# Tuning a minibinder against a Dehalobacter protein

Target sequence: MSDEQLKSYFAKVSTAAQLVEQKTGIPAALISAIMSWETAAGTNATSKYNNELGIKYVGQQYATAGKVAGMYAGYKTQADFANDVARILSINGYGYPNILKTAKSSPSQWGDIIRAWNASNWAEADYNVTEIVRRADIARSVQGVSVASGGTSGAISASNLFSTLGVENPSSMTQDELFKFAGIGALVVGVLALTK

Starting binder: SHENTEKLEAKAEELVAKVQAGEDPSEDDYDELVQLGHKVLADHGIDISLEELRSIFNGNLEEIRKQGPVTPEKMIALIDNFKVAVLAKV

Modelled complex:
């Protein structure tokens, strides 16, 4: 991905990034860099629907364009996207309070904010701290923004449900067994997902 | 803290083993699982009451009973519905 592609993307998402910063305190340059990572500089289909962070659709209020591109939230406006980001990061769990605390107390410490993000349940894989900081510098120069940013997602599959609870051959289970297992699994897997 | 997470996983393994052996978990077994889930959520700052979590768990059981055959796709939807229901309470 070229620096020219990044600069073009950062110009495109400047308003969304500024709205997220206004609502969360996360620097606009930093959130822009994370958005470029999540969307491959806007080449992912979710960016067509103002979803710059790969947020999944779960029937949430601010997903005003419904479910798009498979499992993802769609937003009619950049403001709808920023409202949903702020709502999600305001959840008192998942490591999100530490992201917001770090951004508020140390907005110039981009590496610390990204490390807090990596420790949260937002992303399945860690962001590369050095590369995100490098991209945030580019975003800051393009956007003229002196303030701070960042995010992203993964899907639960049936195999993850069964493997998490140690069930290797679910196709052999009776309907009665599946019913009982589903009750146990939904609680346990749901709780673990909410805490990651 | 991971202690309550380990207890939750251990209780879940115990109940799955009962189900696979043809035994029915008791109401107390399910309630212990809910209580452990509540402790894990609280450890991670998710502020839902135990009563609300019990209501969500029992509502999910009722929903499964109404939907006919249990399939992997329905179980995924149930997990997603559980997560949405918890997030709606915080």
């Amino acid at each position: 991905m070229s620096d020219e592609q990044l600069k073009s993307y950062f110009a495109k998402v400047s308003t969304a990034a500024q709205l997220v910063e206004q609502k969360t305190g996360i620097p606009a340059a930093l959130i822009s860099a994370i958005m470029s990572w999540e969307t491959a500089a806007g080449t992912n289909a979710t960016s067509k629907y103002n979803n710059e962070l790969g947020i999944k659709y779960v029937g949430q209020q601010y997903a005003t364009a419904g479910k798009v591109a498979g499992m993802y939230a769609g937003y009619k406006t950049q403001a709808d996207f920023a409202n949903d980001v702020a709502r999600i990061l305001s959840i008192n769990g998942y490591g999100y309070p530490n992201i917001l605390k770090t951004a508020k107390s140390s907005p110039s410490q981009w590496g610390d904010i990204i490390r807090a993000w990596n420790a949260s349940n937002w992303a399945e894989a860690d962001y590369n701290v050095t590369e995100i900081v490098r991209r945030a510098d580019i975003a800051r120069s393009v956007q003229g923004v002196s303030v701070a940013s960042g995010g992203t997602s993964g899907a639960i599959s049936a195999s993850n449900l069964f493997s998490t609870l140690g069930v290797e051959n679910p196709s052999s289970m009776t309907q009665d067994e599946l019913f009982k297992f589903a009750g146990i699994g939904a609680l346990v897997v749901g709780v673990l997902a909410l805490t990651k | 803290s991971h202690e309550n997470t380990e207890k939750l996983e251990a209780k879940a393994e115990e109940l799955v083993a009962k189900v696979q052996a043809g035994e029915d978990p008791s109401e107390d077994d399910y309630d212990e699982l809910v209580q452990l889930g509540h402790k894990v959520l609280a450890d991670h700052g998710i502020d839902i009451s135990l009563e609300e979590l019990r209501s969500i768990f029992n509502g999910n059981l009722e929903e499964i009973r109404k939907q006919g055959p249990v399939t992997p796709e329905k179980m995924i939807a149930l997990i997603d519905n559980f997560k949405v229901a918890v997030l709606a309470k915080v």

The target is a mannosyl-glycoprotein endo-beta-N-acetylglucosamidase-like domain-containing protein from Dehalobacter. The site centres on its helix from Gln175 to Thr195, which begins with polar and charged residues and then turns largely hydrophobic, along with a nearby stretch starting at Ile156. The binder has four helices and 90 residues, so any higher residue number belongs to the target. Every structure and binding effect here is computed, not measured.

Each mutant is built on, and compared with, the best design so far, called the template.

1. How does the favourability of binding respond to swapping glutamate 13 to lysine, glycine 68 to arginine and lysine 83 to methionine? Of the three, only Lys83 has steady target contacts, with Gly190, Ala193 and Leu194. Predicted favourability goes up, and this mutant becomes the template. Lys13 meets Leu165, Arg68 forms a salt bridge with Asp176, and Met83 covers the same nonpolar patch without a charge. Any of these could contribute.

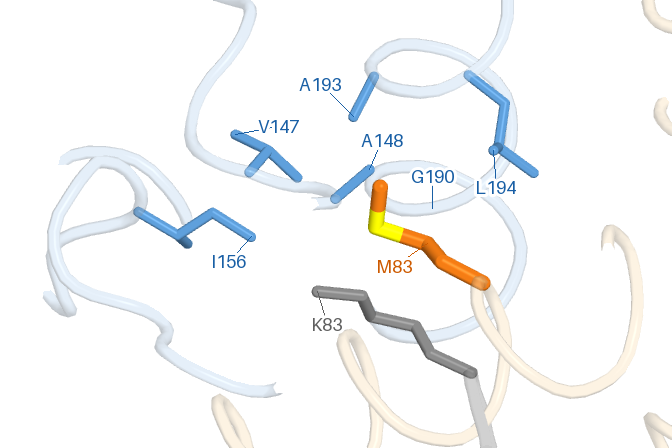
Lysine 83 to methionine, with the old side chain gray, the new one orange and target residues, including Gly190, Ala193 and Leu194, blue. Here and below, any dashes link polar atoms that lie close in one sampled model; the text counts only contacts that most of the models share.

2. Phe57, in the third helix, rests on Leu187. Does phenylalanine 57 to tyrosine make a stronger or weaker binder? Neither: it is predicted to be on par with the template, which stays. Tyr57 keeps the same contact, so the hydroxyl seems to add little.

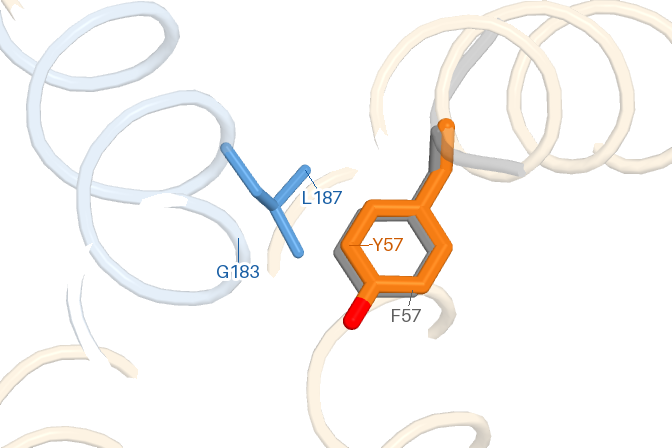
Phenylalanine 57 to tyrosine, beside target Gly183 and Leu187.

3. Asp80, in the fourth helix, only grazes Ser153 and Ile156. What is the verdict on aspartate 80 to tyrosine? Favourable: modelled binding goes up, and the swap is kept. Tyr80 lies against Ile156 and hydrogen bonds to its backbone. A ring probably suits this hydrophobic neighbour better than a short, charged side chain does.

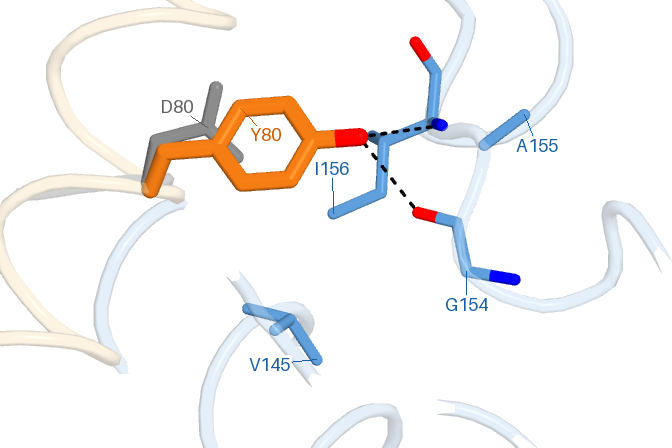
Aspartate 80 to tyrosine, with target Val145, Gly154, Ala155 and Ile156.

4. Leu41 touches Val191 and Leu194, Ile76 touches Ser157, and Phe82 spans Ala186, Leu187, Gly190 and Val191. What do leucine 41 to alanine, isoleucine 76 to tyrosine and phenylalanine 82 to methionine do to binding? Its computed favourability drops sharply, and the template stands. The mutant cannot be placed reliably on the target, so there are no new contacts to interpret. Lost hydrophobic packing is a plausible cause, though no single swap can be blamed.

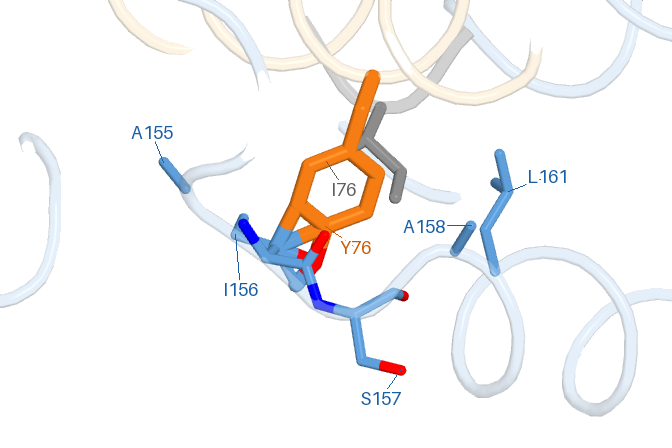
Isoleucine 76 to tyrosine, near target Ile156, Ser157 and Ala158.

5. Ala12 sits against Val188, Gln20 brushes Val167, Met173 and Glu177, and Ile76 meets Ser157. Is binding stronger or weaker with alanine 12 to leucine, glutamine 20 to arginine and isoleucine 76 to alanine? Far weaker, by prediction, so none is kept. Leu12 adds contacts with Thr164, Leu165 and Ile184, while Arg20 and Ala76 hardly reach the target. Glu9, Lys13 and Val16 each lose a contact, suggesting that the first helix is disturbed, perhaps by leucine's bulk.

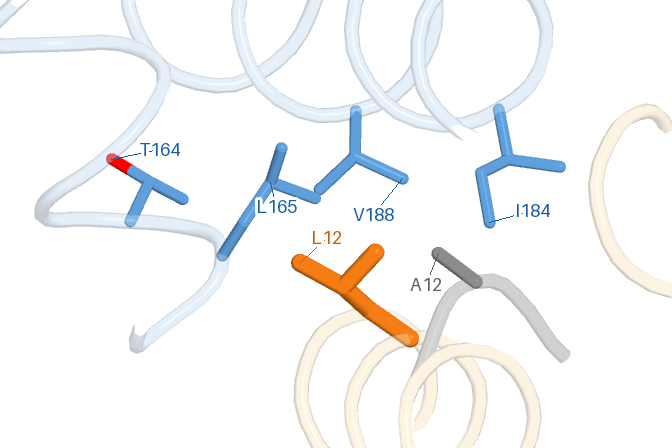
Alanine 12 to leucine, among target Thr164, Leu165, Ile184 and Val188.

6. How should we judge alanine 12 to glycine, which removes the methyl group touching Val188? Favourably: predicted binding rises, giving a new template. Gly12 makes only glancing contact with Leu165, Ile184 and Val188. No new packing explains the gain, but a tight spot may simply prefer the smallest residue.

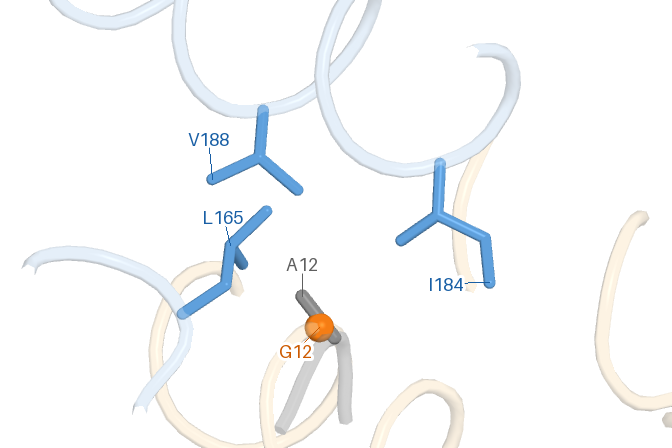
Alanine 12 to glycine, facing target Leu165, Ile184 and Val188.

7. Val70, in a loop, leans on Leu178 and Phe179, and its backbone hydrogen bonds to Gln175. How does valine 70 to isoleucine affect the favourability of binding? It is essentially unaffected in the model, and valine stays. Ile70 retains all three interactions, as might be expected of a similar branched side chain.

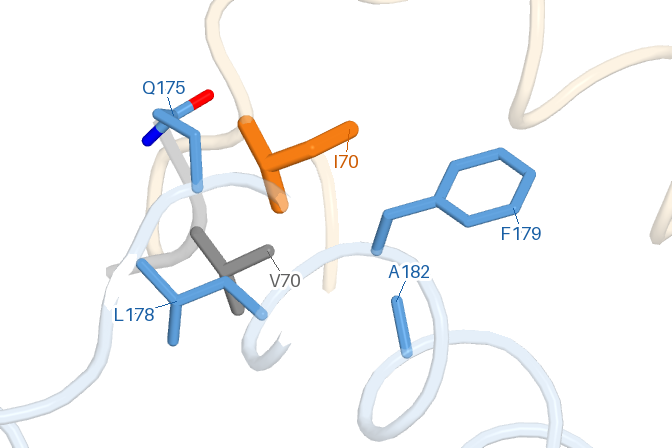
Valine 70 to isoleucine, with target Gln175, Leu178 and Phe179.

8. Phe57 contacts Leu187, Phe82 covers the middle of the target helix, and Leu87 contacts Leu194. Do phenylalanine 57 to histidine, phenylalanine 82 to glycine and leucine 87 to alanine strengthen or weaken binding? They are predicted to weaken it greatly and are dropped. His57 now meets Gly183, Ala87 meets Val145, and Gly82 has no lasting contact. Stripping three large hydrophobic groups from the target helix is the likely cost.

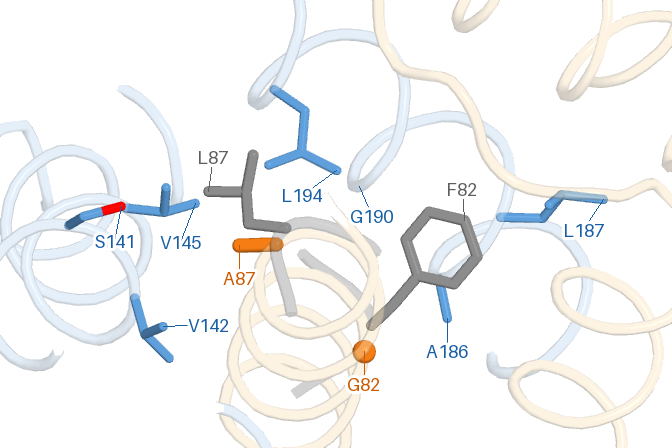
Phenylalanine 82 to glycine and leucine 87 to alanine, with target residues including Val145, Leu187 and Leu194.

9. Leu41 lies on Val191 and Leu194, Pro69 skims Gln175, and Leu87 also touches Leu194. What verdict do leucine 41 to tyrosine, proline 69 to glutamine and leucine 87 to isoleucine earn? Unfavourable: computed binding goes down, and the template is unchanged. Tyr41 adds Thr195, Gln69 remains peripheral and Ile87 keeps Leu194. However, Leu78 and Phe82 both lose Ala186, which hints at a poorer central fit.

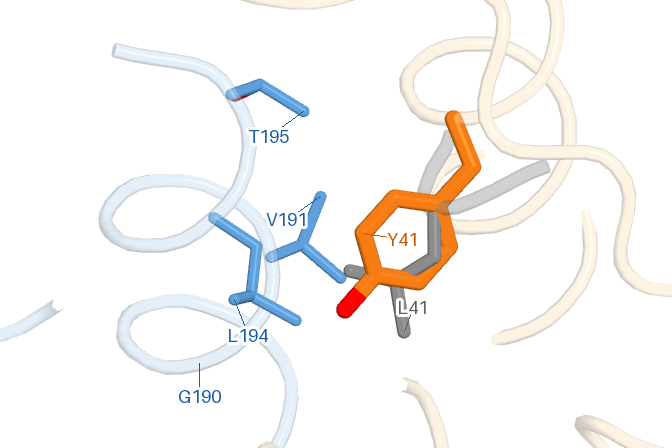
Leucine 41 to tyrosine, beside target Val191, Leu194 and Thr195.

10. Ile79 nestles among Ile156, Leu161, Ala186 and Val189. What happens to the favourability of binding with isoleucine 79 to threonine? It is predicted to rise, and the swap joins the template. Thr79 keeps all those partners except Leu161, which Met75 also loses, while Tyr80 gains the target's Gln18. The smaller side chain may let the fourth helix settle differently, though the contacts give no firm explanation.

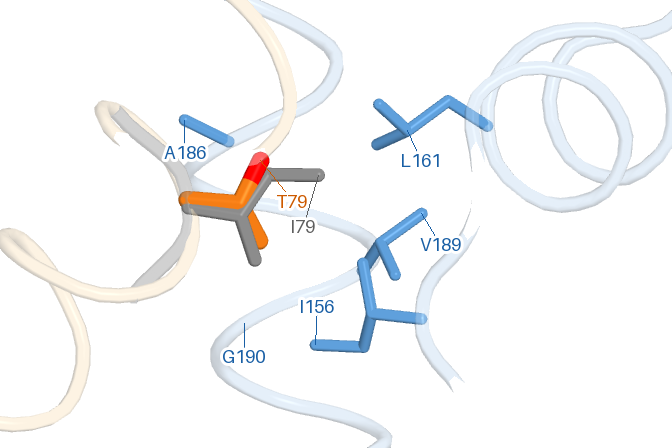
Isoleucine 79 to threonine, among target Ile156, Leu161, Ala186 and Val189.

11. Gln20 is just within reach of Val167, Met173 and Glu177. Is the glutamine 20 to leucine mutant stronger or weaker? Its predicted binding is about level with the template's, so glutamine remains. Leu20 settles against Met173, but this edge contact appears to be worth little.

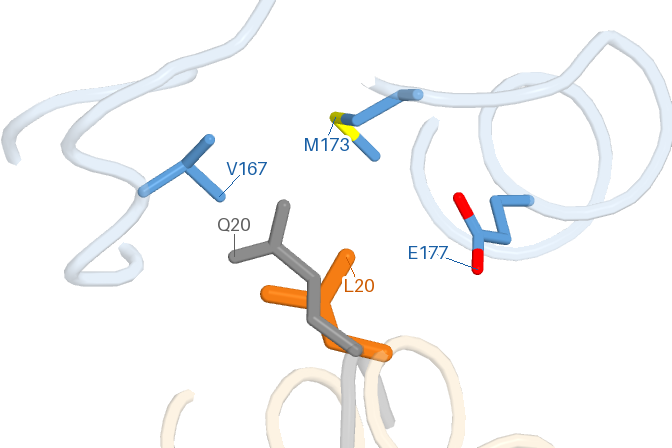
Glutamine 20 to leucine, near target Val167, Met173 and Glu177.

12. Gly37, in the second helix, lightly touches Leu187 and Val191. How does glycine 37 to glutamate fare? Very unfavourably: modelled binding falls steeply, and glycine stays. Glu37 presses on both residues, but Tyr30 and Leu33 lose Ile184, and Val34 loses Leu187. Glutamate probably wedges the helices apart while putting a charge on a nonpolar surface.

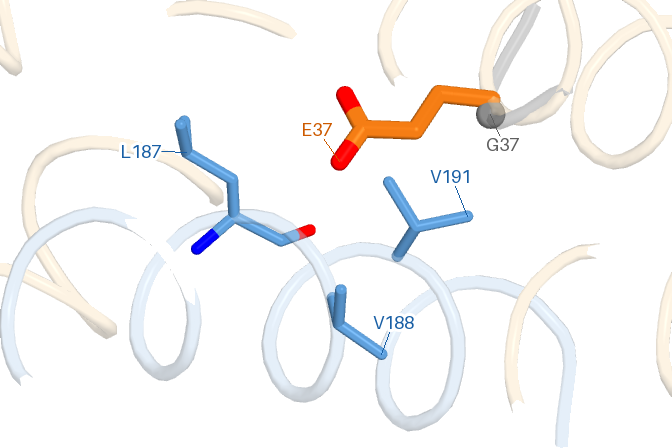
Glycine 37 to glutamate, facing target Leu187, Val188 and Val191.

13. Gln20 sits loosely by Val167, Met173 and Glu177, while Val34 contacts Leu187 and Val86 contacts Leu194. How is binding affected by glutamine 20 to threonine, valine 34 to threonine and valine 86 to alanine? Its predicted favourability goes far down, and the template holds. The binder shifts on the target, Thr20 and Thr34 make only faint contact, and Ala86 makes no steady contact. Losing the packing of the two valines may be responsible, but the swaps are not tested separately.

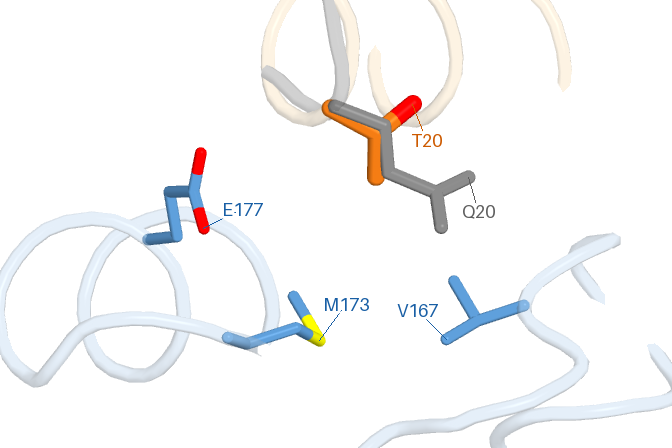
Glutamine 20 to threonine, near target Val167, Met173 and Glu177.

14. Arg65 lies against Phe179. Does arginine 65 to phenylalanine give tighter or looser binding? Neither, in the prediction, so arginine is retained. Phe65 touches the same ring, suggesting that arginine's long side chain already supplies adequate packing.

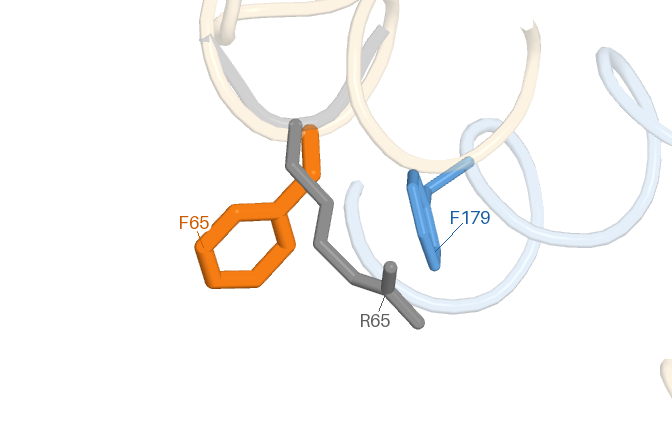
Arginine 65 to phenylalanine, beside target Phe179.

15. Glu9 rests against Leu192. What is the verdict on glutamate 9 to arginine? Neutral: computed binding is flat, and the swap is not kept. Arg9 also touches Leu192, so the sign of the charge seems unimportant here. The salt bridge from Arg68 to Asp176 disappears without an evident penalty.

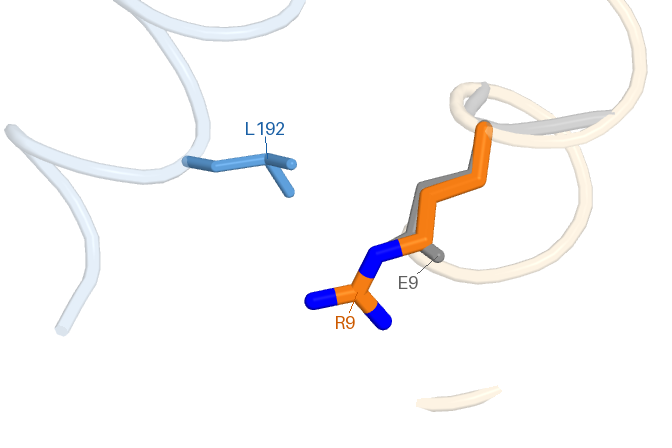
Glutamate 9 to arginine, beside target Leu192.

The best design is mutant 10, which is predicted to bind far better than the starting binder and has a confidently modelled interface. It carries Gly12, Lys13, Arg68, Thr79, Tyr80 and Met83.

Final binder: SHENTEKLEAKGKELVAKVQAGEDPSEDDYDELVQLGHKVLADHGIDISLEELRSIFNGNLEEIRKQRPVTPEKMIALTYNFMVAVLAKV

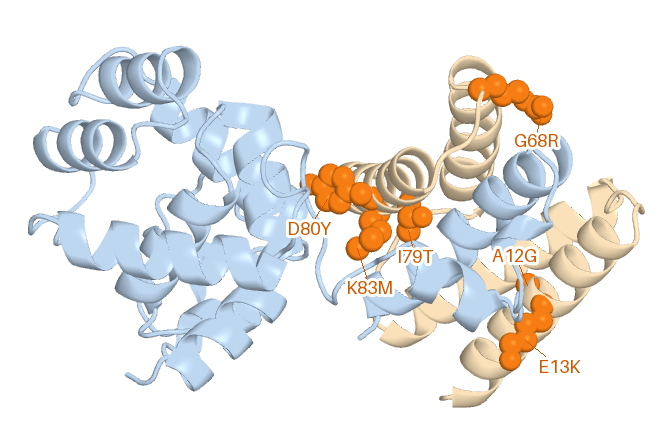
The final complex, with the target pale blue, the binder pale orange and side chains that differ from the start as orange spheres.

The predictions favor a close hydrophobic sleeve around the target helix. Binder Phe82 covers its middle, with Leu33, Val34 and Phe57 around Leu187, while Leu41, Met83, Val86 and Leu87 surround Leu194. At the polar end, Val70 provides packing and a backbone hydrogen bond, and Asp24 and Arg68 pair with Lys180 and Asp176, although the latter bridge looks dispensable.

They also favor leaving room, with glycine at binder positions 12 and 37 and threonine over isoleucine at 79. Tyrosine is preferred to aspartate at 80, where it ends up against the target's Gln18. The single swaps tried at 9, 20, 57, 65 and 70 make little predicted difference. What to avoid, on this evidence, is a bulky or charged side chain where the helices approach closely, and trimming several hydrophobic contacts at once.